The target is a PepSY domain-containing protein from Rhodospirillales.

Target sequence: MALSSERIEEVVAIASRGFAAGQPVKAVVQAVKEASPGLTVTGTFASIMAEDPYREEARFDLFLVDGSGHCWTITEKPESATGVVIAEHDEE

Starting nanobody, numbered sequentially along its chain: QLQLVESGGGLVQAGGSLRLSCTASGSADYMGWFRQGPGKEREFVAVIDWDDGFAYYVDSVKGRFTISRDNAKNTLYLQMNSLKSEDTAVYYCAAVTYETRRWAYWGKGTRVTVSS

Here is the predicted structure of the unmutated complex.
Amino acid sequence: MALSSERIEEVVAIASRGFAAGQPVKAVVQAVKEASPGLTVTGTFASIMAEDPYREEARFDLFLVDGSGHCWTITEKPESATGVVIAEHDEE
Amino acid sequence: QLQLVESGGGLVQAGGSLRLSCTASGSADYMGWFRQGPGKEREFVAVIDWDDGFAYYVDSVKGRFTISRDNAKNTLYLQMNSLKSEDTAVYYCAAVTYETRRWAYWGKGTRVTVSS
Repeated sequence: MALSSERIEEVVAIASRGFAAGQPVKAVVQAVKEASPGLTVTGTFASIMAEDPYREEARFDLFLVDGSGHCWTITEKPESATGVVIAEHDEE
Repeated sequence: QLQLVESGGGLVQAGGSLRLSCTASGSADYMGWFRQGPGKEREFVAVIDWDDGFAYYVDSVKGRFTISRDNAKNTLYLQMNSLKSEDTAVYYCAAVTYETRRWAYWGKGTRVTVSS
């Protein structure tokens, strides 16, 4: 399922609210999953990502992933995206 | 004090296959592979989330390499198919824990040489 700009903004809004409320990345991921049936959502740390994010936010980076083949890769193209990675920043 | 030991490297002809293994002495939250070719900086190859199995790859290996894990054996794998001379490198296993939040644990590497 391709990601529209509206869907991406919704994911960002949900994740932003979760981190602002002090939730850990695992809880933020769950909240995004519940709002976005069919979307692959996983979490990680920004410090371990080797590629530039699709979107940088105050407390996390967002990556789009294309899982249409046998393996997942980072994509810059929302029309190819089947999932997202929410990568928590190293903050206090 | 997480220790990582790679194996499976060797000499292989272009178009061939190799499978690398990495055994960990304890638990990690993410494990992955990096490589360093002659005269190059170390580069990311692939990572897998140990809990949910989510994995992703650098574009240059997509469709040719597969990362996987065996949770019971604490072992990470990299299946490398359709090898090219550009894949010649020392391959390093690396690990992340929630405590370190970065690639803090590294193996000593296993050498892969792809000949024409």

Every structure here is a computed model, and every binding outcome is a prediction rather than a measurement.

## Round 1: Val96Ile

The binder's Val96 rests against the target's Phe45 and Ile48. With isoleucine there, the design is a poorer predicted binder, and the starting nanobody remains the parent sequence. The model cannot place the variant reliably, so crowding by the extra carbon is only a possibility.

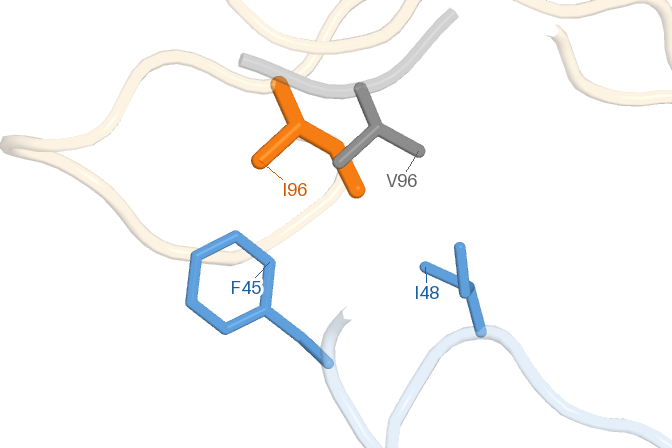
Val96Ile beside target Phe45 and Ile48, with the old side chain gray, the new one orange and target residues blue. In every panel, a dashed line is a polar contact in that particular model; the discussion ignores those that don't recur across predictions.

## Round 2: Tyr30Glu

Binder Tyr30 hydrogen-bonds to the backbone of target Gly43 and lies against Thr44, Phe45 and Ile48. Glutamate brings a predicted gain, and Tyr30Glu enters the parent sequence.

Glu30 forms a salt bridge with target Lys26 and a hydrogen bond with Thr44. The nanobody shifts, bringing its Asp29 against target Lys26 and its Phe44 and Val47 against target Ile48, while giving up contacts with target Ala50, Cys71 and Thr73. The new charge pair probably helps anchor this arrangement.

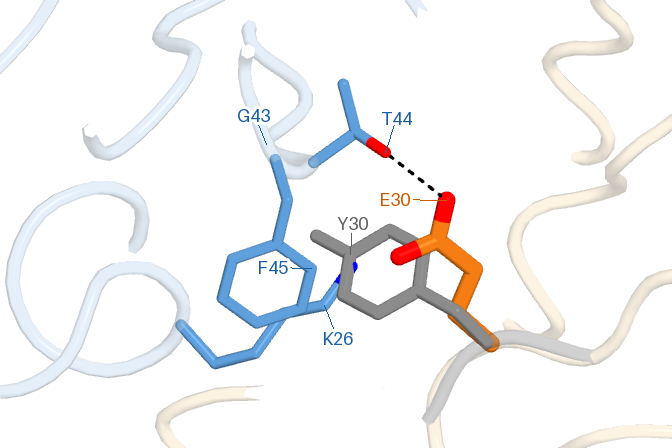
Tyr30Glu with target Lys26, Gly43, Thr44 and Phe45, the old binder overlaid on the new pose.

## Round 3: Tyr98Leu

In the parent sequence, Tyr98 leans on Lys26 and Ala27 in a target helix. Leucine leaves the prediction essentially unchanged and is not kept. Leu98 touches the same residues, which suggests that this contact needs neither the aromatic ring nor its hydroxyl.

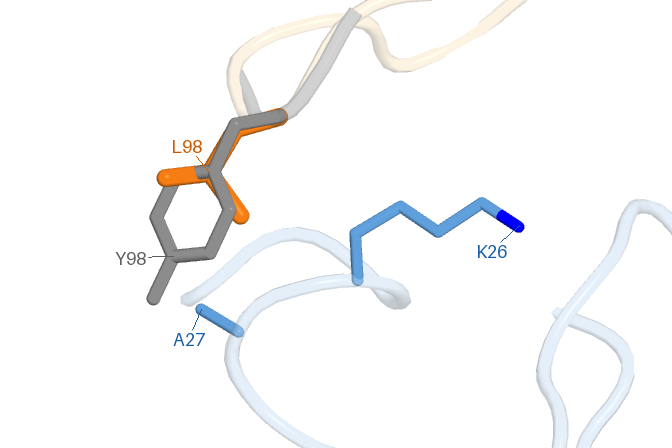
Tyr98Leu next to target Lys26 and Ala27.

## Round 4: Phe54Leu

The binder's Phe54 sits against target Trp72 and the strand residues Thr42 and Val85. The leucine variant scores far below the parent sequence and is dropped.

Leu54 still reaches target Thr42 and Trp72 but exchanges Val85 for Thr40, and the nanobody moves, separating its Asp29 from target Lys26. A broad, flat ring seems to span this patch better than a smaller, branched side chain.

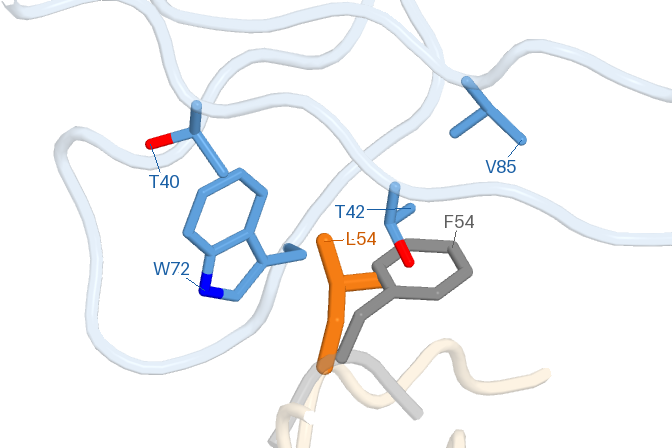
Phe54Leu among target Thr40, Thr42, Trp72 and Val85.

## Round 5: Asp52Arg + Tyr56Leu

Binder Asp52 hydrogen-bonds to target Thr42 and touches Trp72. Binder Tyr56 lies across target Ile48, Met49 and Glu51, with hydrogen bonds to Glu51 and the backbone of Ala50.

Replacing both gives a large predicted loss, and neither substitution is kept. No dependable complex emerges. A bulky charge reversal at position 52 or the removal of tyrosine's ring and hydroxyl could each be responsible.

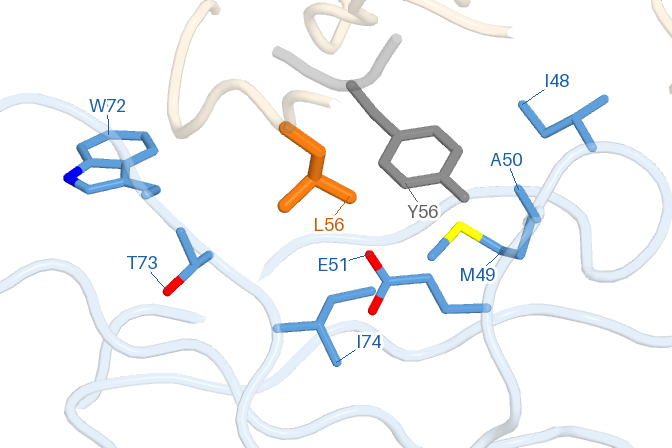
Tyr56Leu with target Ile48 through Glu51 and Trp72 through Ile74.

## Round 6: Glu30Ile + Trp103Tyr

The binder's Glu30 pairs with target Lys26 and hydrogen-bonds to Thr44, while its Trp103 rests on target Phe45. By the model, the double variant is less likely to bind, so the parent sequence stands.

In a shifted complex, Ile30 lies against target Thr44, Phe45 and Ile48, much as the original tyrosine does, and Tyr103 meets target Ile48. Losing the salt bridge is a plausible cause, though position 103 may contribute.

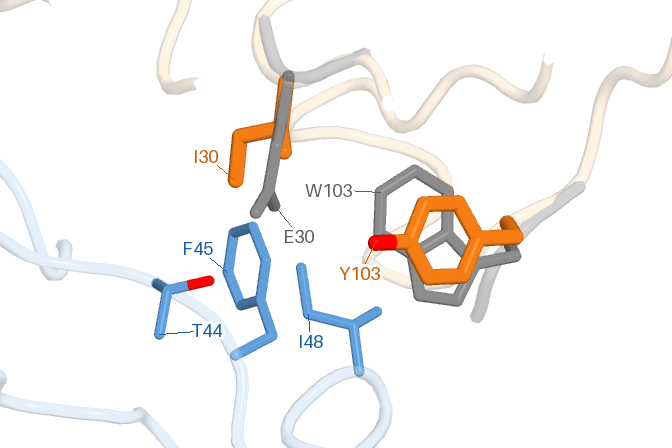
Glu30Ile + Trp103Tyr with target Thr44, Phe45 and Ile48, the old binder overlaid on the new pose.

## Round 7: Ala55Thr

Binder Ala55 makes no consistent contact with the target. The predicted effect of threonine is positive, and Ala55Thr joins the parent sequence.

Thr55 only grazes target Trp72, too little to explain the gain. Threonine favors an extended backbone, so it might steady its neighbors Phe54 and Tyr56, but that is conjecture.

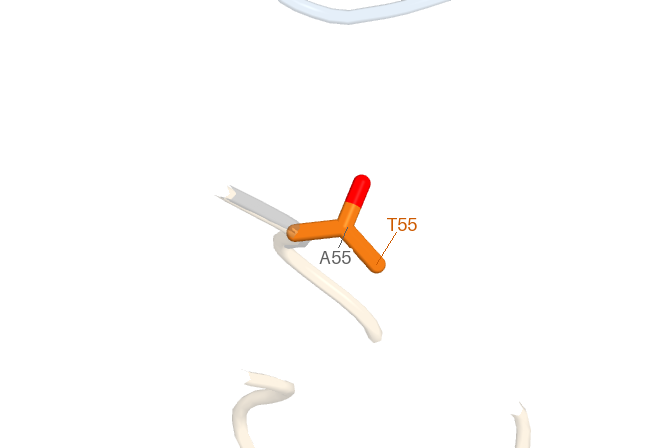
Ala55Thr, with no target residue near enough to be drawn.

## Round 8: Thr100Ser + Trp103Phe

Binder Thr100 brushes target Pro24, Phe45 and Glu88, and binder Trp103 now contacts target Phe45 and Ile48. The pair of substitutions makes a better predicted binder, and both are carried forward.

Ser100 keeps the same faint contacts, while Phe103 rests on target Phe45 alone. The smaller ring may fit more comfortably there, but the gain cannot be assigned to either substitution.

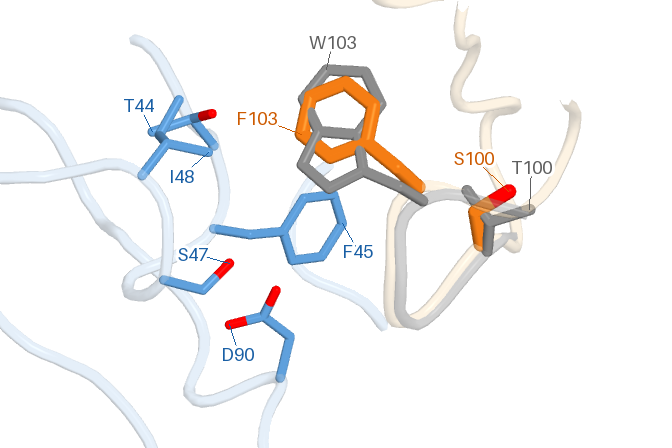
Thr100Ser + Trp103Phe with target Thr44, Phe45, Ser47, Ile48 and Asp90.

## Round 9: Glu30Tyr + Tyr98Glu

Both binder residues meet target Lys26: Glu30 through its salt bridge, and Tyr98 by lying against it and Ala27. This variant scores below the parent sequence and is set aside.

Tyr30 hydrogen-bonds to the backbone of target Gly43 and touches Val25, Lys26 and Phe45, while Glu98 finds no lasting partner. Binder Asp51 takes over the pairing with Lys26, but binder Asp59 approaches the like-charged target Glu51, and binder Phe103 leaves target Phe45. These costs may outweigh the replacement salt bridge.

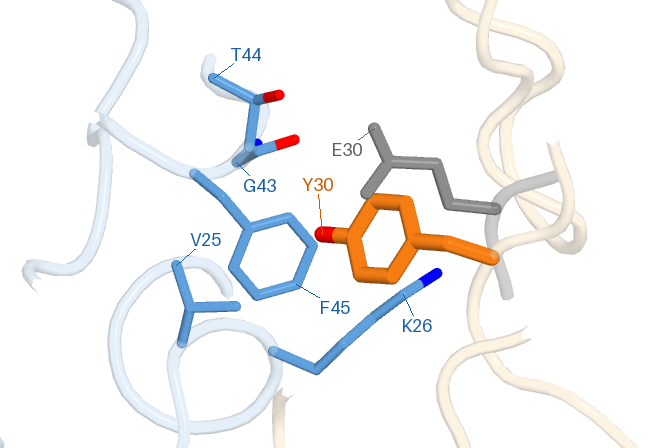
Glu30Tyr with target Val25, Lys26, Gly43, Thr44 and Phe45.

## Round 10: Asp49Gln + Arg101Gly

Binder Asp49 makes a salt bridge with target Lys26 and a hydrogen bond with Thr42. Binder Arg101 pairs with target Glu88, lies on Pro24 and hydrogen-bonds to the backbone of Gly22 and Gln23. The predicted effect is strongly negative, and the parent sequence is retained.

The nanobody repositions, with Gln49 bonding to the backbone of target Gly43 and Gly101 scarcely reaching target Phe45. Both salt bridges disappear, as does that of binder Glu30. This broad loss of charge pairing probably explains the result.

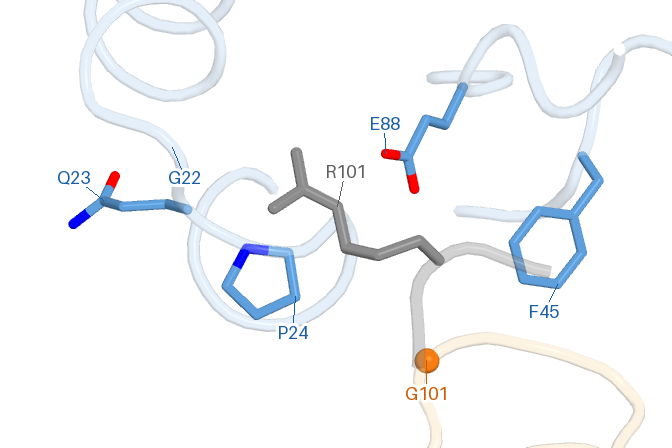
Arg101Gly with target Gly22, Gln23, Pro24, Phe45 and Glu88.

## Round 11: Asp29Pro

The binder's Asp29 touches target Lys26 without forming a salt bridge. Proline scores about level with the parent sequence and is not adopted. Pro29 keeps that contact, although binder Tyr98 slips off target Ala27. Being near a lysine apparently does not make this particular negative charge important.

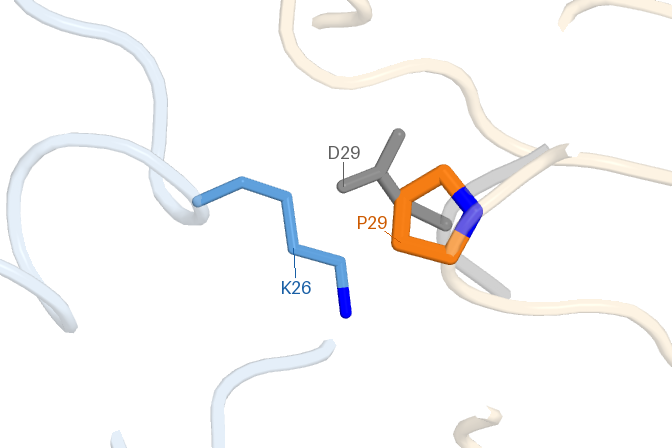
Asp29Pro beside target Lys26.

## Round 12: Asp51Asn

Binder Asp51 forms a salt bridge with Lys33 in a target helix. By the model, the asparagine variant is about as likely to bind, and the parent sequence keeps aspartate.

Asn51 has no persistent target contact, so the bridge appears dispensable. Charge pairs can contribute little when their attraction only just repays the cost of displacing water.

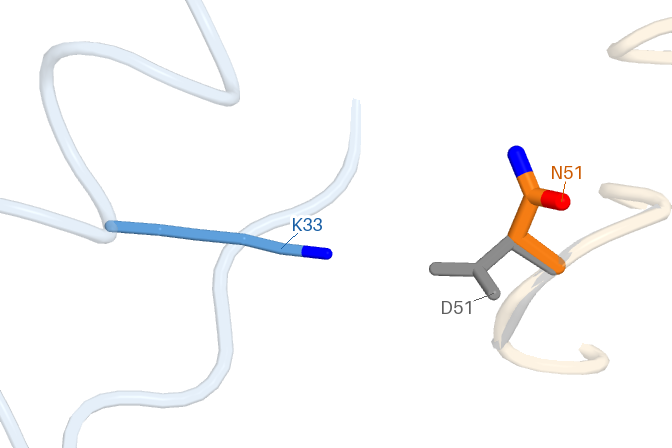
Asp51Asn beside target Lys33.

## Round 13: Glu99Phe + Arg102Phe

The binder's Glu99 only skims target Pro24, and its Arg102 lightly touches target Phe45 and Asp90. Phenylalanine at both positions produces a much poorer predicted binder, which is discarded.

Phe99 remains marginal, Phe102 presses against target Phe45 and Asp90, and binder Phe34 loses target Ile48. Closer contact need not help: putting a nonpolar ring in place of a positive charge beside Asp90 may be unfavorable, though position 99 could share the blame.

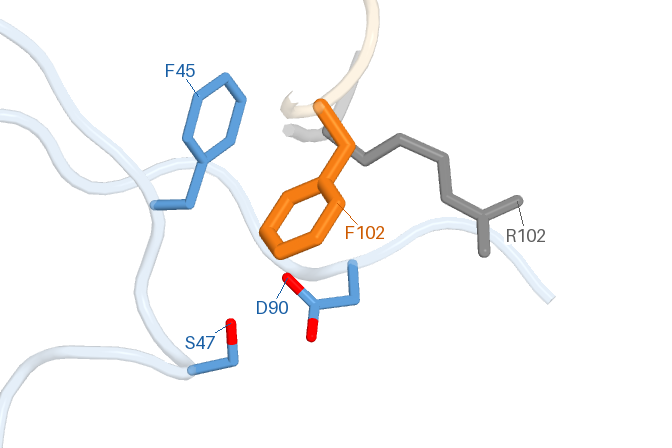
Arg102Phe with target Phe45, Ser47 and Asp90.

## Round 14: Arg101Val + Arg102Trp

Binder Arg101 links target Glu88 to the loop from Gly22 to Pro24, while binder Arg102 sits loosely by target Phe45 and Asp90. The result is a large predicted loss, and both arginines stay.

The model finds no trustworthy placement for this variant. Removing positive charge near the target's acidic residues, along with Arg101's hydrogen bonds, is a likely reason.

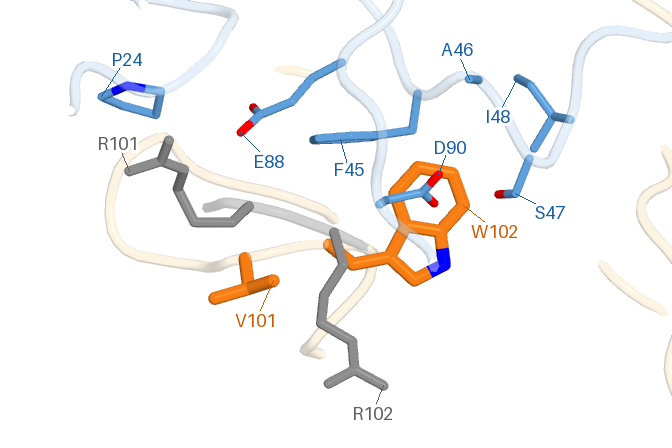
Arg101Val + Arg102Trp overlaid on the earlier design's pose, with target residues including Pro24, Phe45, Glu88 and Asp90.

## Round 15: Phe103Ile

The ring of binder Phe103 rests against target Phe45. With isoleucine, the design is far less likely to bind, by the model, and phenylalanine stays.

The complex is too uncertain to reveal new contacts. Since both tryptophan and phenylalanine can engage Phe45, the position seems to need an aromatic shape as well as hydrophobicity.

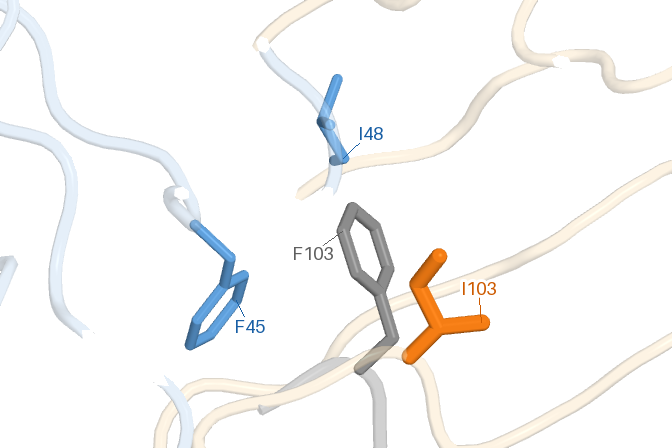
Phe103Ile next to target Phe45 and Ile48.

## Round 16: Tyr56Phe + Arg102Phe

Binder Tyr56 covers target Ile48 and Met49 and hydrogen-bonds to Glu51 and the Ala50 backbone. Binder Arg102 makes glancing contact with target Phe45 and Asp90. The variant scores far below the parent sequence and goes no further.

Its position on the target is unresolved. Phenylalanine lacks tyrosine's hydrogen-bonding hydroxyl, but Arg102Phe also appears in the large predicted loss of round 13, so the hydroxyl's own value remains uncertain.

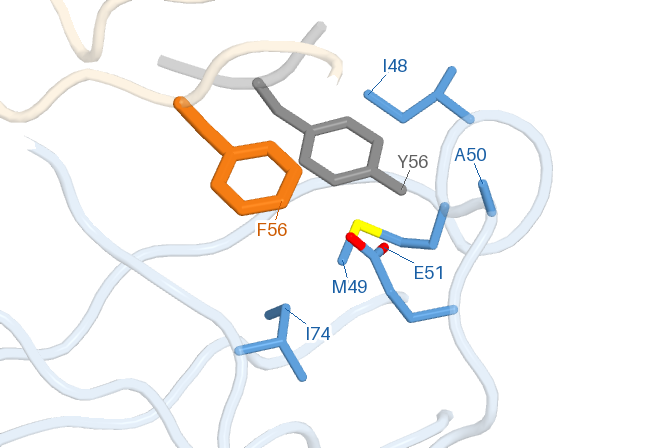
Tyr56Phe with target Ile48, Met49, Ala50, Glu51 and Ile74.

## Round 17: Glu30Tyr + Ser100Thr

These substitutions restore starting residues at binder Glu30, which engages target Lys26 and Thr44, and binder Ser100, which brushes target Pro24, Phe45 and Glu88. Their predicted effect is strongly negative, and neither is kept.

Tyr30 returns to target Gly43, Thr44, Phe45 and Ile48, while Thr100 has no regular partner. The nanobody shifts, pulling its Phe34 and Phe44 off target Ile48 and bringing its Asp59 near target Glu51. Round 2 makes the loss of glutamate the leading suspect, without excluding a role for position 100.

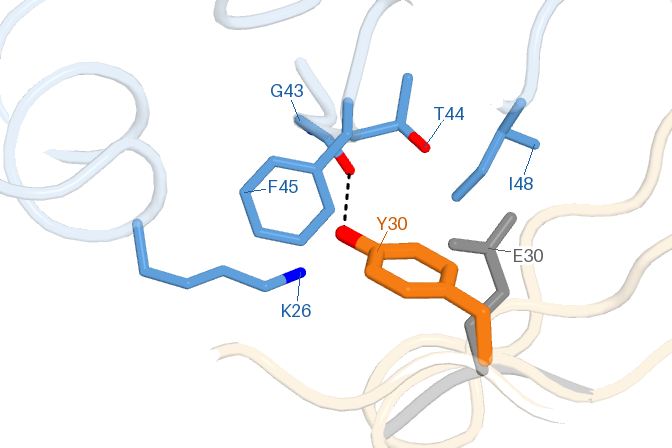
Glu30Tyr with target Lys26, Gly43, Thr44, Phe45 and Ile48, the old binder overlaid on the new pose.

## Round 18: Arg102Lys

Lysine preserves the charge of binder Arg102, which lies just within reach of target Phe45 and Asp90. The variant is a poorer predicted binder, so arginine remains.

Lys102 makes the same faint contacts, which therefore do not explain the loss. Arginine may offer something beyond charge, perhaps support for the shape of its own loop.

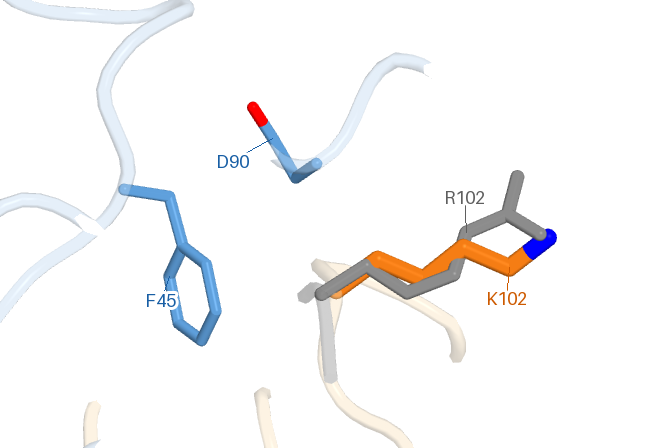
Arg102Lys beside target Phe45 and Asp90.

## Round 19: Asp49Thr + Arg101Lys

The binder's Asp49 engages target Lys26 and Thr42, and its Arg101 holds target Glu88 and the loop from Gly22 to Pro24. A large predicted loss follows, leaving the parent sequence unchanged.

Thr49 only grazes target Gly43. Lys101 moves to target Phe45 and Asp90, with a backbone hydrogen bond to Ser47 and no bridge to Glu88. As the nanobody shifts, its Glu30 loses the salt bridge to target Lys26. Lysine probably cannot reproduce the hydrogen bonding of arginine's broad guanidinium group, although losing Asp49 could matter as much.

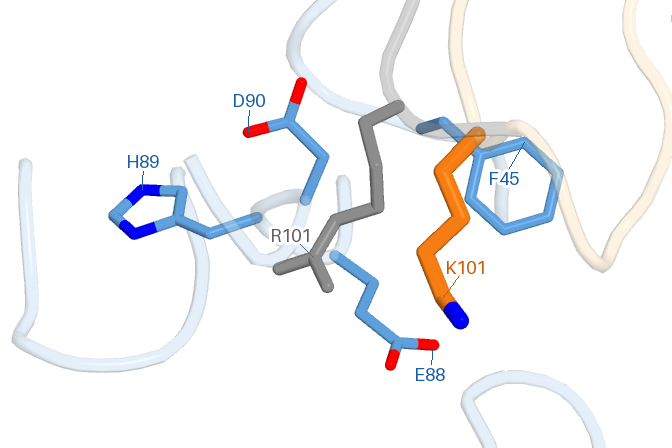
Arg101Lys with target Phe45, Glu88, His89 and Asp90, the old binder overlaid on the new pose.

## What the predictions favor

The best design is Tyr30Glu + Ala55Thr + Thr100Ser + Trp103Phe. It is a far better predicted binder than the starting nanobody, and its interface is modeled with confidence.

Final sequence: QLQLVESGGGLVQAGGSLRLSCTASGSADEMGWFRQGPGKEREFVAVIDWDDGFTYYVDSVKGRFTISRDNAKNTLYLQMNSLKSEDTAVYYCAAVTYESRRFAYWGKGTRVTVSS

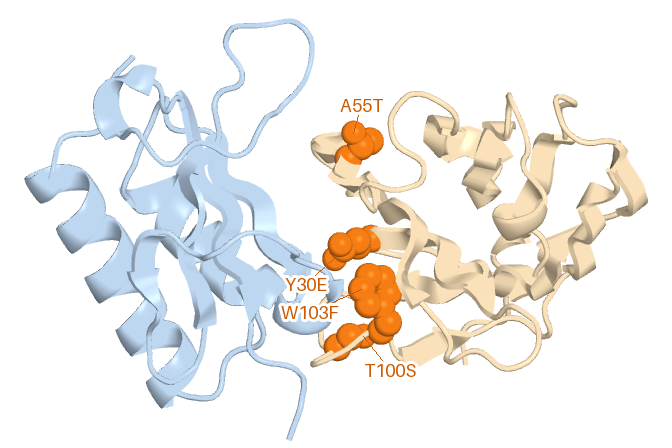
The final complex, with the target pale blue, the binder pale orange and the side chains that differ from the start as orange spheres.

The predictions favor a binder that pairs with specific target charges. Glu30 and Asp49 present acids to target Lys26, with the clearest evidence for Glu30. Arg101 ties target Glu88 to the backbone of Gly22 and Gln23. Every variant lacking Asp49 or Arg101 shows a large predicted loss, though neither is replaced alone. Arginine is also preferred at binder position 102, even over lysine.

Aromatic side chains suit the target's hydrophobic patches: binder Phe54 against target Trp72 and Val85, binder Phe103 against target Phe45, and probably binder Tyr56 along target Ile48 to Glu51. The binder's Phe34, Phe44 and Val47 gather around target Ile48, and valine is favored over isoleucine at binder position 96. Threonine gives a predicted gain at position 55 despite minimal contact, while Ser100 is supported only in combination. Binder positions 29, 51 and 98 appear more permissive, accepting proline, asparagine and leucine respectively.

The predictions argue against tyrosine or isoleucine at binder position 30, branched aliphatic side chains in place of the rings at 54 and 103, and hydrophobic replacements for the arginines at 101 and 102.